# Reshaping a minibinder against STER_0477

The binder covered a mostly helical surface of the UPF0346 protein STER_0477 from Streptococcus thermophilus. There, a phenylalanine, a tryptophan and exposed leucines lay among many acidic side chains and an arginine.

Target sequence: MRKSFYTWLMAQRNPKSNEPVAILADLAFEDSTFPKHTDDFEEVSRYLEDHASFSFNLGQFDQIWEDYLAH

Starting minibinder, 94 residues long: MKLSEKDRKKIINRLKSIIDFYEKYPEFEDFVKDLRELVRQIENGELSDEDIVESVREVIREAEGKLALSFPPGKPIMQKRLKLFAEFLKKISQ

The two are predicted to dock like this:
Amino acid sequence: MRKSFYTWLMAQRNPKSNEPVAILADLAFEDSTFPKHTDDFEEVSRYLEDHASFSFNLGQFDQIWEDYLAH
Amino acid sequence: MKLSEKDRKKIINRLKSIIDFYEKYPEFEDFVKDLRELVRQIENGELSDEDIVESVREVIREAEGKLALSFPPGKPIMQKRLKLFAEFLKKISQ
Repeated sequence: MRKSFYTWLMAQRNPKSNEPVAILADLAFEDSTFPKHTDDFEEVSRYLEDHASFSFNLGQFDQIWEDYLAH
Repeated sequence: MKLSEKDRKKIINRLKSIIDFYEKYPEFEDFVKDLRELVRQIENGELSDEDIVESVREVIREAEGKLALSFPPGKPIMQKRLKLFAEFLKKISQ
């Protein structure tokens, strides 16, 4: 069974890391409206692009998603 | 047509995501150089709004072609990124 992106991302949390995936994980953890039950890239990407209080480098997000899919 | 400053920043961010992907592959060095020049031109106000949209449309089509030719069976995330960028561009140019 494939984990949702959020579930996978929460496993990447590491308070000692400055890696983009750890930074995104902390931002998503603090955002109560972050989509938690989806594995759809377009749904999450549209959320990031539309959410005024949440800004993240798109190239880094795309690489993080590729890492998610490689699991 | 007139692009807002917010729209120009969004275009630049999306162009940078394309640069970030293709700069990992030496065979696309010239394409990446052209993209960086386009970003510089947009940032410095050297292009009309119409020229920005037309140039970005051409970048999207060229990037799509490169994905199809150079990466069978494909790079689905970059393909989806390009789709989203084309949708955004169409929305702000109407």

All structures and outcomes here were computed, and none was checked by experiment.

At the start, binder helix 1 placed Arg14 against target Glu49 and Ser17 against target Leu58. Binder helix 4 laid Ile77, Lys80, Arg81 and Leu84 around target Phe41. Each mutant carried two swaps in the binder and was compared with the baseline, the best design up to that point.

## Mutant 1

With Lys10→Glu and Arg14→Glu in helix 1, computed binding went down sharply. Binder Arg14 had formed a salt bridge with target Glu49, which Lys10 only grazed. The mutant could not be placed reliably, perhaps because its new carboxylates were repelled by the acidic surface.

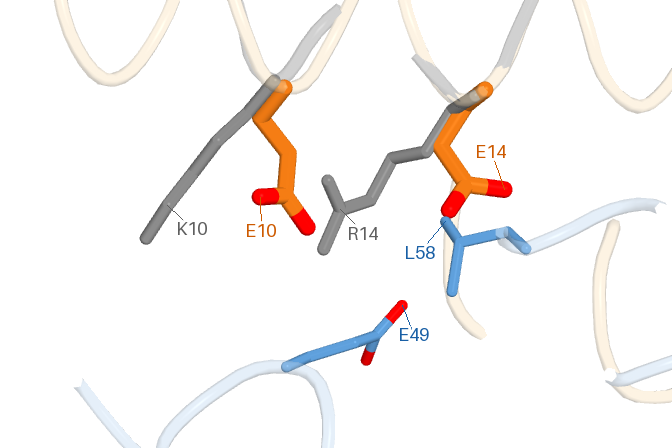
Lys10→Glu and Arg14→Glu are laid onto the earlier pose near target Glu49 and Leu58, with old side chains gray, new ones orange and target residues blue. In every panel, a dashed line is a polar contact in that particular model; the text follows the consensus of the predictions, so the two can differ.

## Mutant 2

Arg14→His and Ile77→Val gave a better predicted binder, which became the baseline. Position 14 exchanged its salt bridge to target Glu49 for packing against target Leu58, joined there by binder Asn13. Valine, one carbon smaller than isoleucine, kept target Phe41, Asp62, Trp65 and Glu66 but no longer reached Leu69. Fuller cover of target Leu58 may have helped, although the swaps were not tested separately.

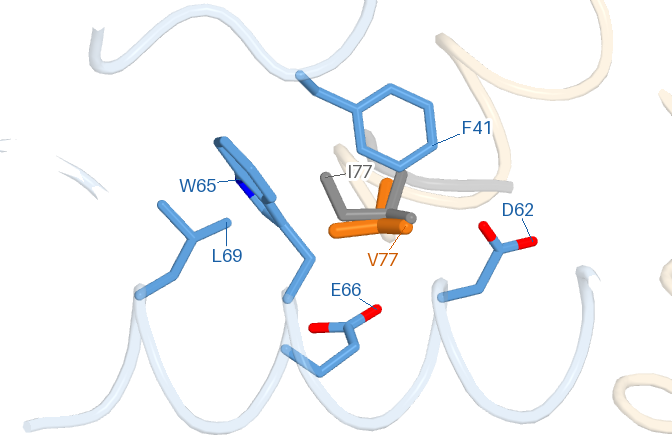
Ile77→Val is shown with target Phe41, Asp62, Trp65, Glu66 and Leu69.

## Mutant 3

Val77→Ile and Glu87→Lys left predicted affinity about level, and neither was kept. Isoleucine regained target Leu69. Further along helix 4, position 87 traded a salt bridge with target Arg46 for one with target Glu42, while bringing like charge near Arg46. Binder Lys83 lost its own bridge to that glutamate, so gains and losses may have cancelled.

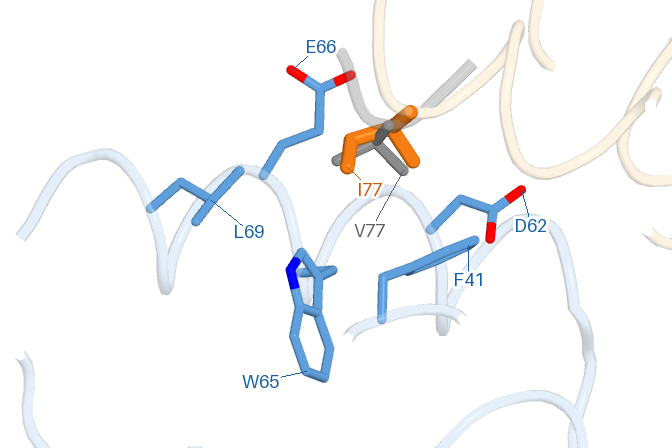
Val77→Ile is shown beside target Phe41, Trp65 and Leu69.

## Mutant 4

Pairing Asp20→Lys with Val77→Ile made little difference to computed binding, so the baseline stood. Lysine in helix 1 rested on target Gly59, which aspartate had only brushed, and isoleucine again reached target Leu69. Together with mutant 3, this suggested that valine and isoleucine served about equally at position 77.

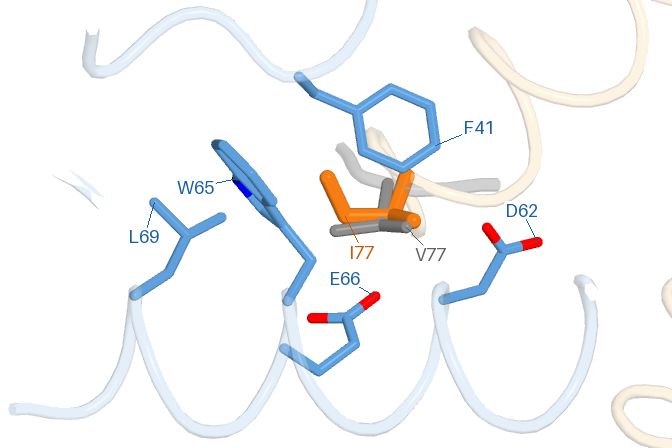
Val77→Ile appears with target Phe41, Asp62, Trp65, Glu66 and Leu69.

## Mutant 5

Lys80→Phe and Arg81→Lys made the design far less likely to bind, by the model. Both original residues had touched target Phe41. Binder Arg81 had also leaned on target Leu58, hydrogen-bonded to Ser45 and formed salt bridges with Glu49 and Asp62. No dependable complex emerged. Lysine preserves charge but lacks arginine's flat, branched guanidinium group, so it plausibly could not sustain that network; the phenylalanine may also have interfered.

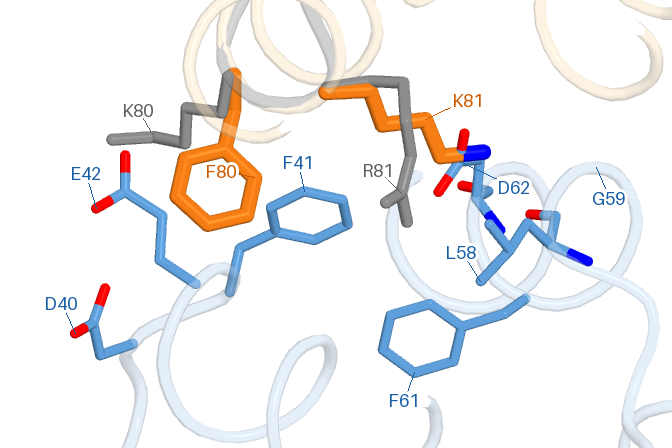
Lys80→Phe and Arg81→Lys are overlaid on the earlier pose near target Phe41, Leu58 and Asp62.

## Mutant 6

After His14→Val and Ser17→Asn, predicted affinity was much lower. Both new side chains still met target Leu58, and the asparagine added a hydrogen bond to target Asp62. However, binder Arg81 lost touch with target Glu49 and Leu58. The new bond may have come at the cost of disturbing the arginine's network.

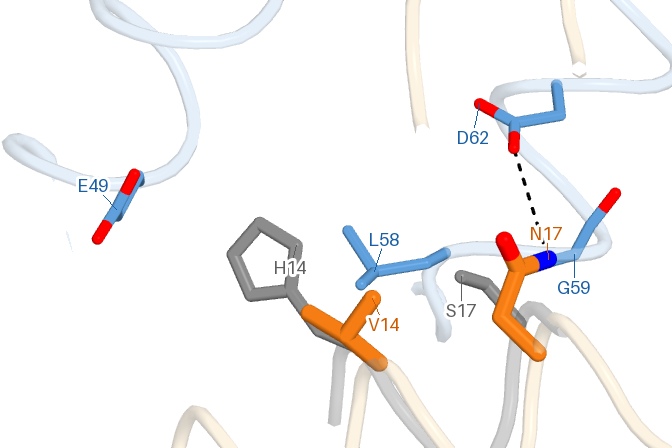
His14→Val and Ser17→Asn are drawn with target Glu49, Leu58 and Asp62.

## Mutant 7

Val77→Ile with Arg81→Asn produced a far poorer predicted binder, whose position on the target was uncertain. Isoleucine had been tolerated at 77 before, which pointed to the other swap. Short, neutral asparagine probably could not span target Ser45, Glu49 and Asp62 as arginine had.

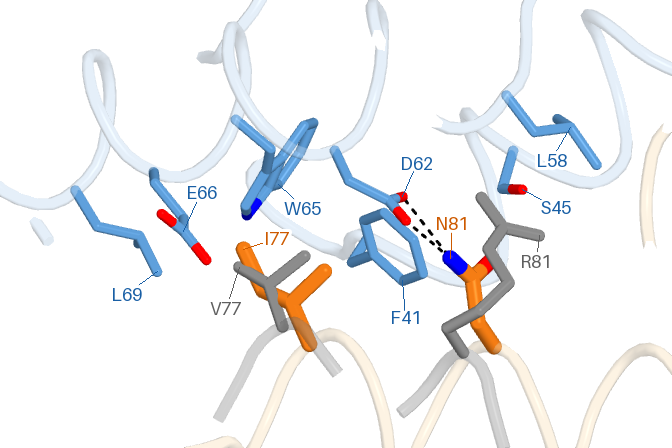
Val77→Ile and Arg81→Asn appear near target Phe41, Ser45, Asp62 and Trp65.

## Mutant 8

Ser17→Asn and Val77→Pro were expected to reduce affinity greatly. The model found no convincing arrangement to replace the old contacts with target Leu58 and the Phe41–Trp65 patch. Proline lacks a backbone amide hydrogen and may have distorted helix 4, but asparagine at 17 was already suspect from mutant 6.

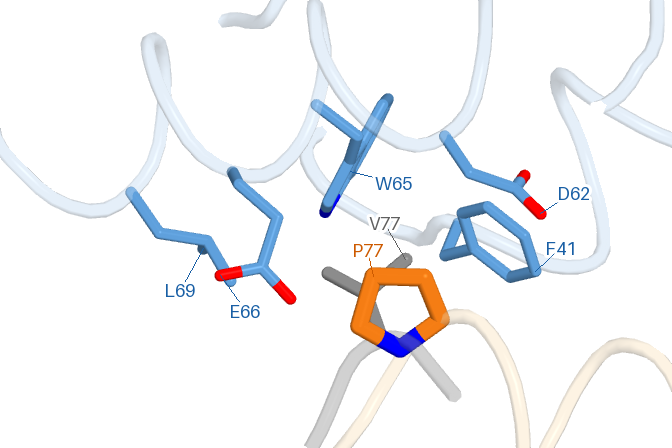
Val77→Pro is shown with target Phe41, Trp65 and Glu66.

## Mutant 9

With Lys83→Glu and Glu87→Leu, computed binding went down. The original helix 4 residues had formed salt bridges with target Glu42 and Arg46, respectively. Neither replacement held a lasting contact, and binder Leu84 also parted from target Arg46. Removing both complementary charges probably accounted for the decline.

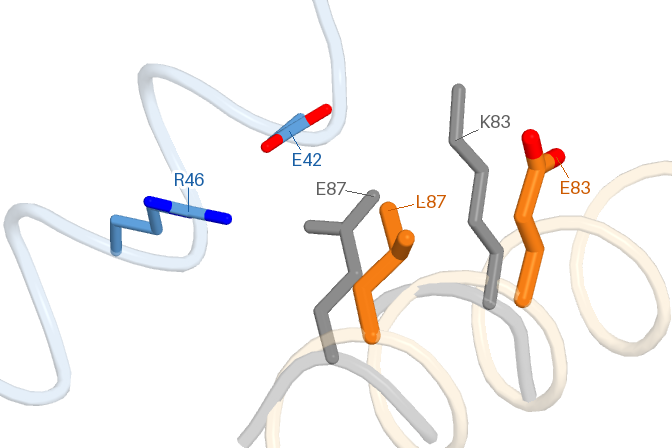
Lys83→Glu and Glu87→Leu are drawn with target Glu42 and Arg46.

## Mutant 10

His14→Lys and Ser17→Leu lowered predicted affinity steeply. Lysine restored a salt bridge to target Glu49, and leucine lay against target Leu58. Yet binder Asn13 and Arg81 both left that target leucine, while binder Val77 lost target Trp65. A bulky residue at 17 may have wedged the surfaces apart despite its suitable hydrophobic character.

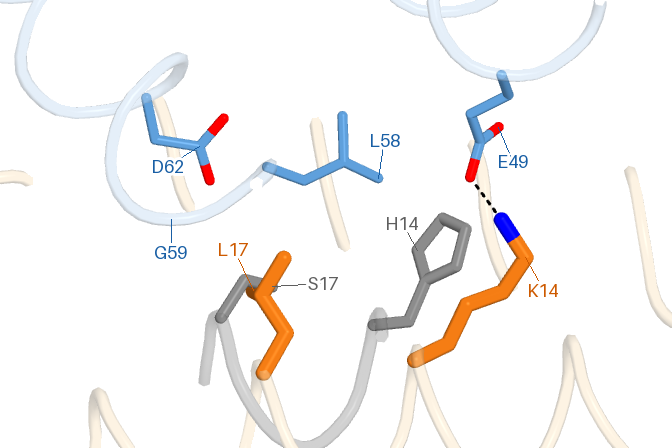
His14→Lys and Ser17→Leu appear beside target Glu49, Leu58 and Asp62.

## Mutant 11

The design carrying Arg81→Tyr and Leu84→Ala was much less likely to bind, by the model, and had no trustworthy placement. Tyrosine could not supply arginine's positive charge, while alanine removed most of a side chain that had covered target Phe41, Glu42 and Arg46. Either loss could have mattered.

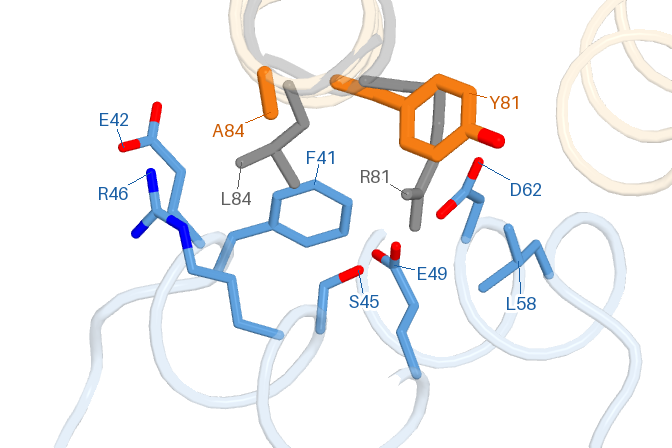
Arg81→Tyr and Leu84→Ala are superimposed on the earlier pose near target Phe41, Glu42, Arg46 and Asp62.

## Mutant 12

Asp20→Gln and Arg81→Lys sent computed binding far down, leaving no reliable interface to inspect. Binder Asp20 had only skimmed target Asn57 and Gly59, and its replacement had been tolerated in mutant 4. The likelier cause was therefore lysine at 81, suggesting again that charge alone was insufficient there.

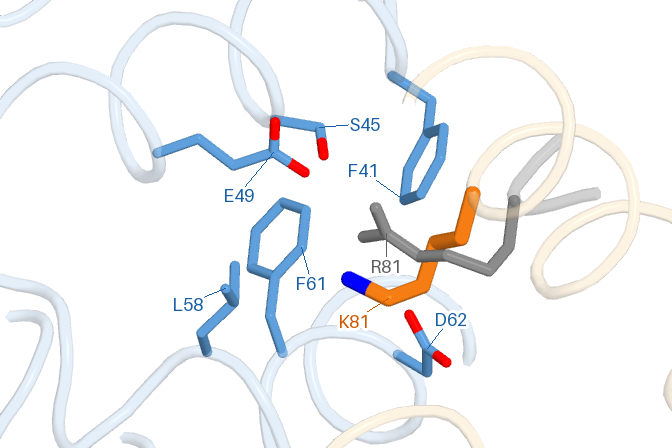
Arg81→Lys is shown among target Phe41, Ser45, Glu49 and Asp62.

## Mutant 13

Arg81→His and Glu87→Gln yielded a much poorer predicted binder. Histidine touched target Phe41 and hydrogen-bonded to Asp62, but lacked arginine's salt bridges and its bond to target Ser45. Neutral glutamine scarcely reached target Glu42 and Arg46, and binder Lys83 lost its bridge too. Helix 4 apparently gave up too much charge pairing.

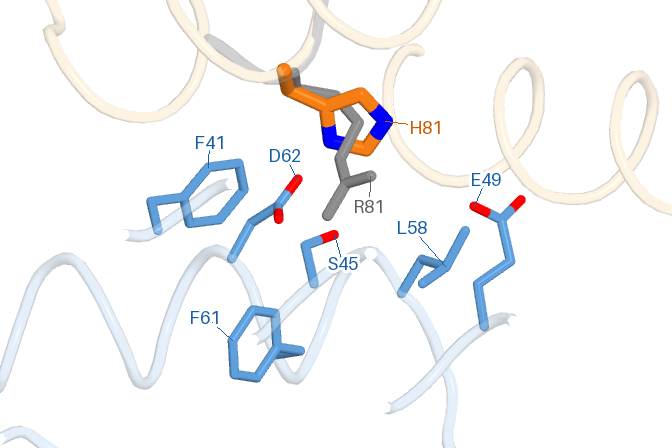
Arg81→His is drawn with target Phe41, Ser45, Glu49 and Asp62.

## Mutant 14

With Ser17→Ala and Leu69→Lys, predicted affinity was higher, and both swaps entered the baseline. Alanine stayed against target Leu58, where a small nonpolar group may fit better than a hydroxyl. Binder position 69, in helix 3, had no persistent target contact before or after, though it could have acted indirectly. Binder Arg81 lost its bridge to target Glu49, and binder Lys83 its packing against target Glu42, so the contacts alone did not explain the gain.

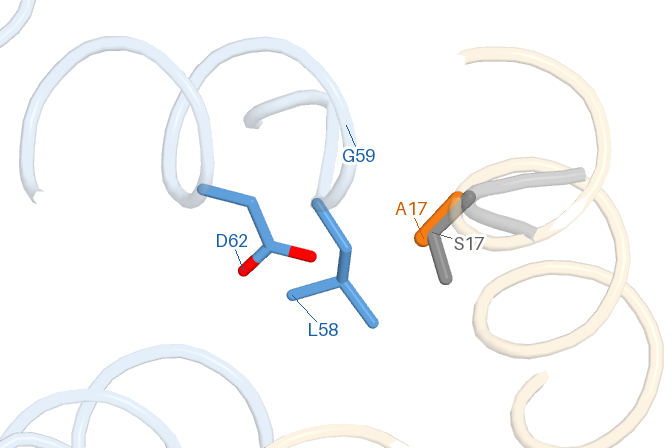
Ser17→Ala appears beside target Leu58, Gly59 and Asp62.

## Mutant 15

Lys24→Leu and Val77→Asn were expected to reduce affinity severely. Position 24 in helix 1 lost only glancing contacts with target Gln63 and Glu66. Asparagine hydrogen-bonded to target Glu66 but surrendered valine's packing, including that against target Phe41 and Trp65. A polar amide probably suited this aromatic patch poorly, and new hydrogen bonds from binder Lys10 and Asn13 to the target backbone did not compensate.

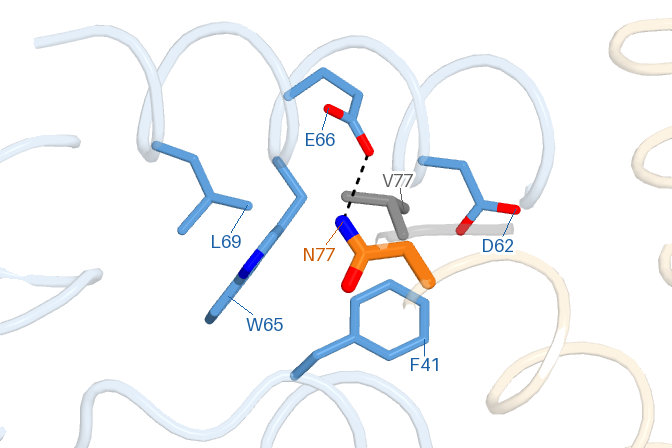
Val77→Asn is shown with target Phe41, Trp65 and Glu66.

## Mutant 16

Val77→Ala and Leu84→Ile brought computed binding down. Alanine retained target Trp65 and Glu66, adding a backbone hydrogen bond to the latter, but lost Phe41 and Asp62. Position 84 kept target Glu42 and shifted from Arg46 to Phe41. Alanine may have underfilled its site, although the altered branching at 84 could also have contributed.

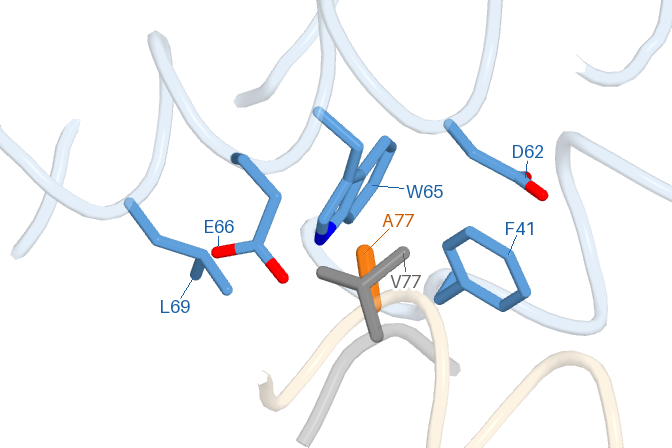
Val77→Ala is drawn near target Phe41, Asp62, Trp65 and Glu66.

## Mutant 17

Phe88→Leu and Lys91→Glu were expected to enhance affinity, and this mutant became the baseline. Neither helix 4 position had engaged the target consistently before. Binder Glu91 now formed a salt bridge with target Arg46, a plausible source of the gain. Binder Leu88 still made no regular contact, but an effect on internal packing could not be excluded.

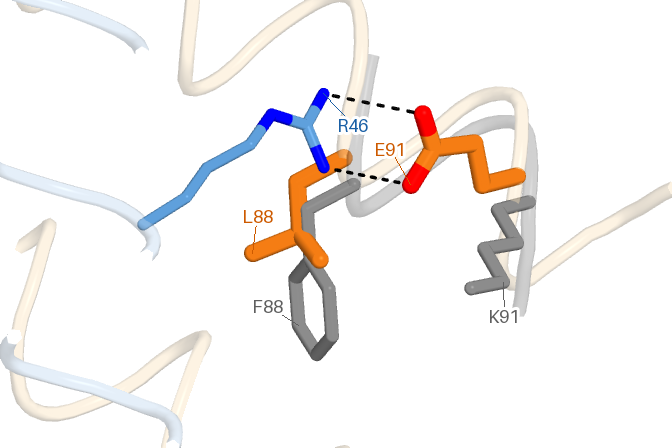
Phe88→Leu and Lys91→Glu are shown with target Arg46.

## Mutant 18

After Val77→Trp and Glu91→Ala, predicted affinity was far lower. Tryptophan touched target Phe41, Asp62 and Glu66 but missed Trp65, perhaps because its indole was too large to settle in. Alanine removed position 91's bridge to target Arg46. New contacts from binder Lys80 and Lys83 to target Glu42 did not offset these changes.

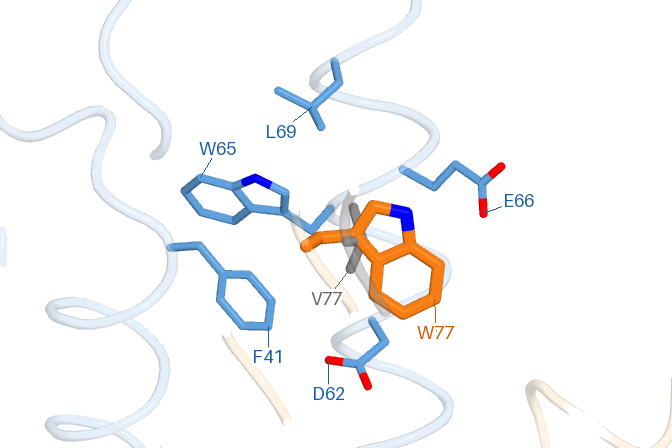
Val77→Trp appears with target Phe41, Asp62, Trp65 and Glu66.

## What the target favored

Mutant 17 was the best design overall and a far better predicted binder than the start, with a confidently modelled interface. It carried Arg14→His, Ser17→Ala, Leu69→Lys, Ile77→Val, Phe88→Leu and Lys91→Glu.

Final sequence: MKLSEKDRKKIINHLKAIIDFYEKYPEFEDFVKDLRELVRQIENGELSDEDIVESVREVIREAEGKLAKSFPPGKPVMQKRLKLFAELLKEISQ

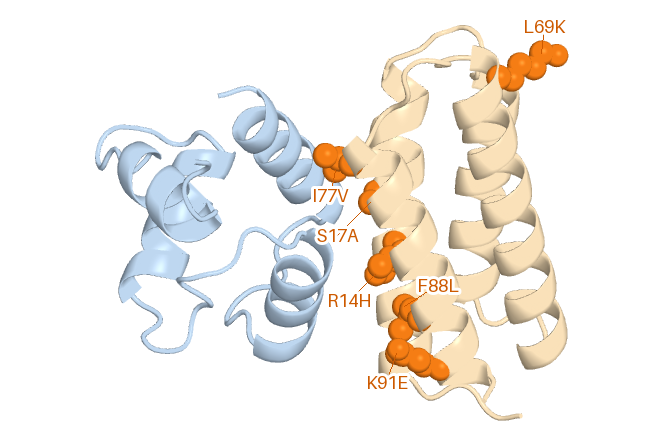
The whole final complex shows the target in pale blue and the binder in pale orange, with side chains that differ from the start as orange spheres.

Because swaps came in pairs, preferences at single positions remained inferences. The predictions most consistently favored arginine at binder position 81, lying against target Phe41 and Leu58 while bonding to Ser45 and Asp62. Every mutant that replaced it, even with lysine, fell sharply in computed binding. Nearby, they favored valine or isoleucine at 77 for the target's aromatic patch, with binder Lys80 and Leu84 retained.

On helix 1, the predictions favored histidine at 14 and a small residue at 17, preferably alanine, around target Leu58. Toward the end of helix 4, the best design paired glutamates at 87 and 91 with target Arg46, although lysine had been tolerated at 87.

The choices to avoid, by the model, were paired acids at binder positions 10 and 14, larger side chains at 17, and proline, asparagine, alanine or tryptophan at 77. Removing the salt bridges at 83 and 87 together was also disfavored, as was gaining a polar contact at the expense of packing around target Phe41, Leu58 and Trp65.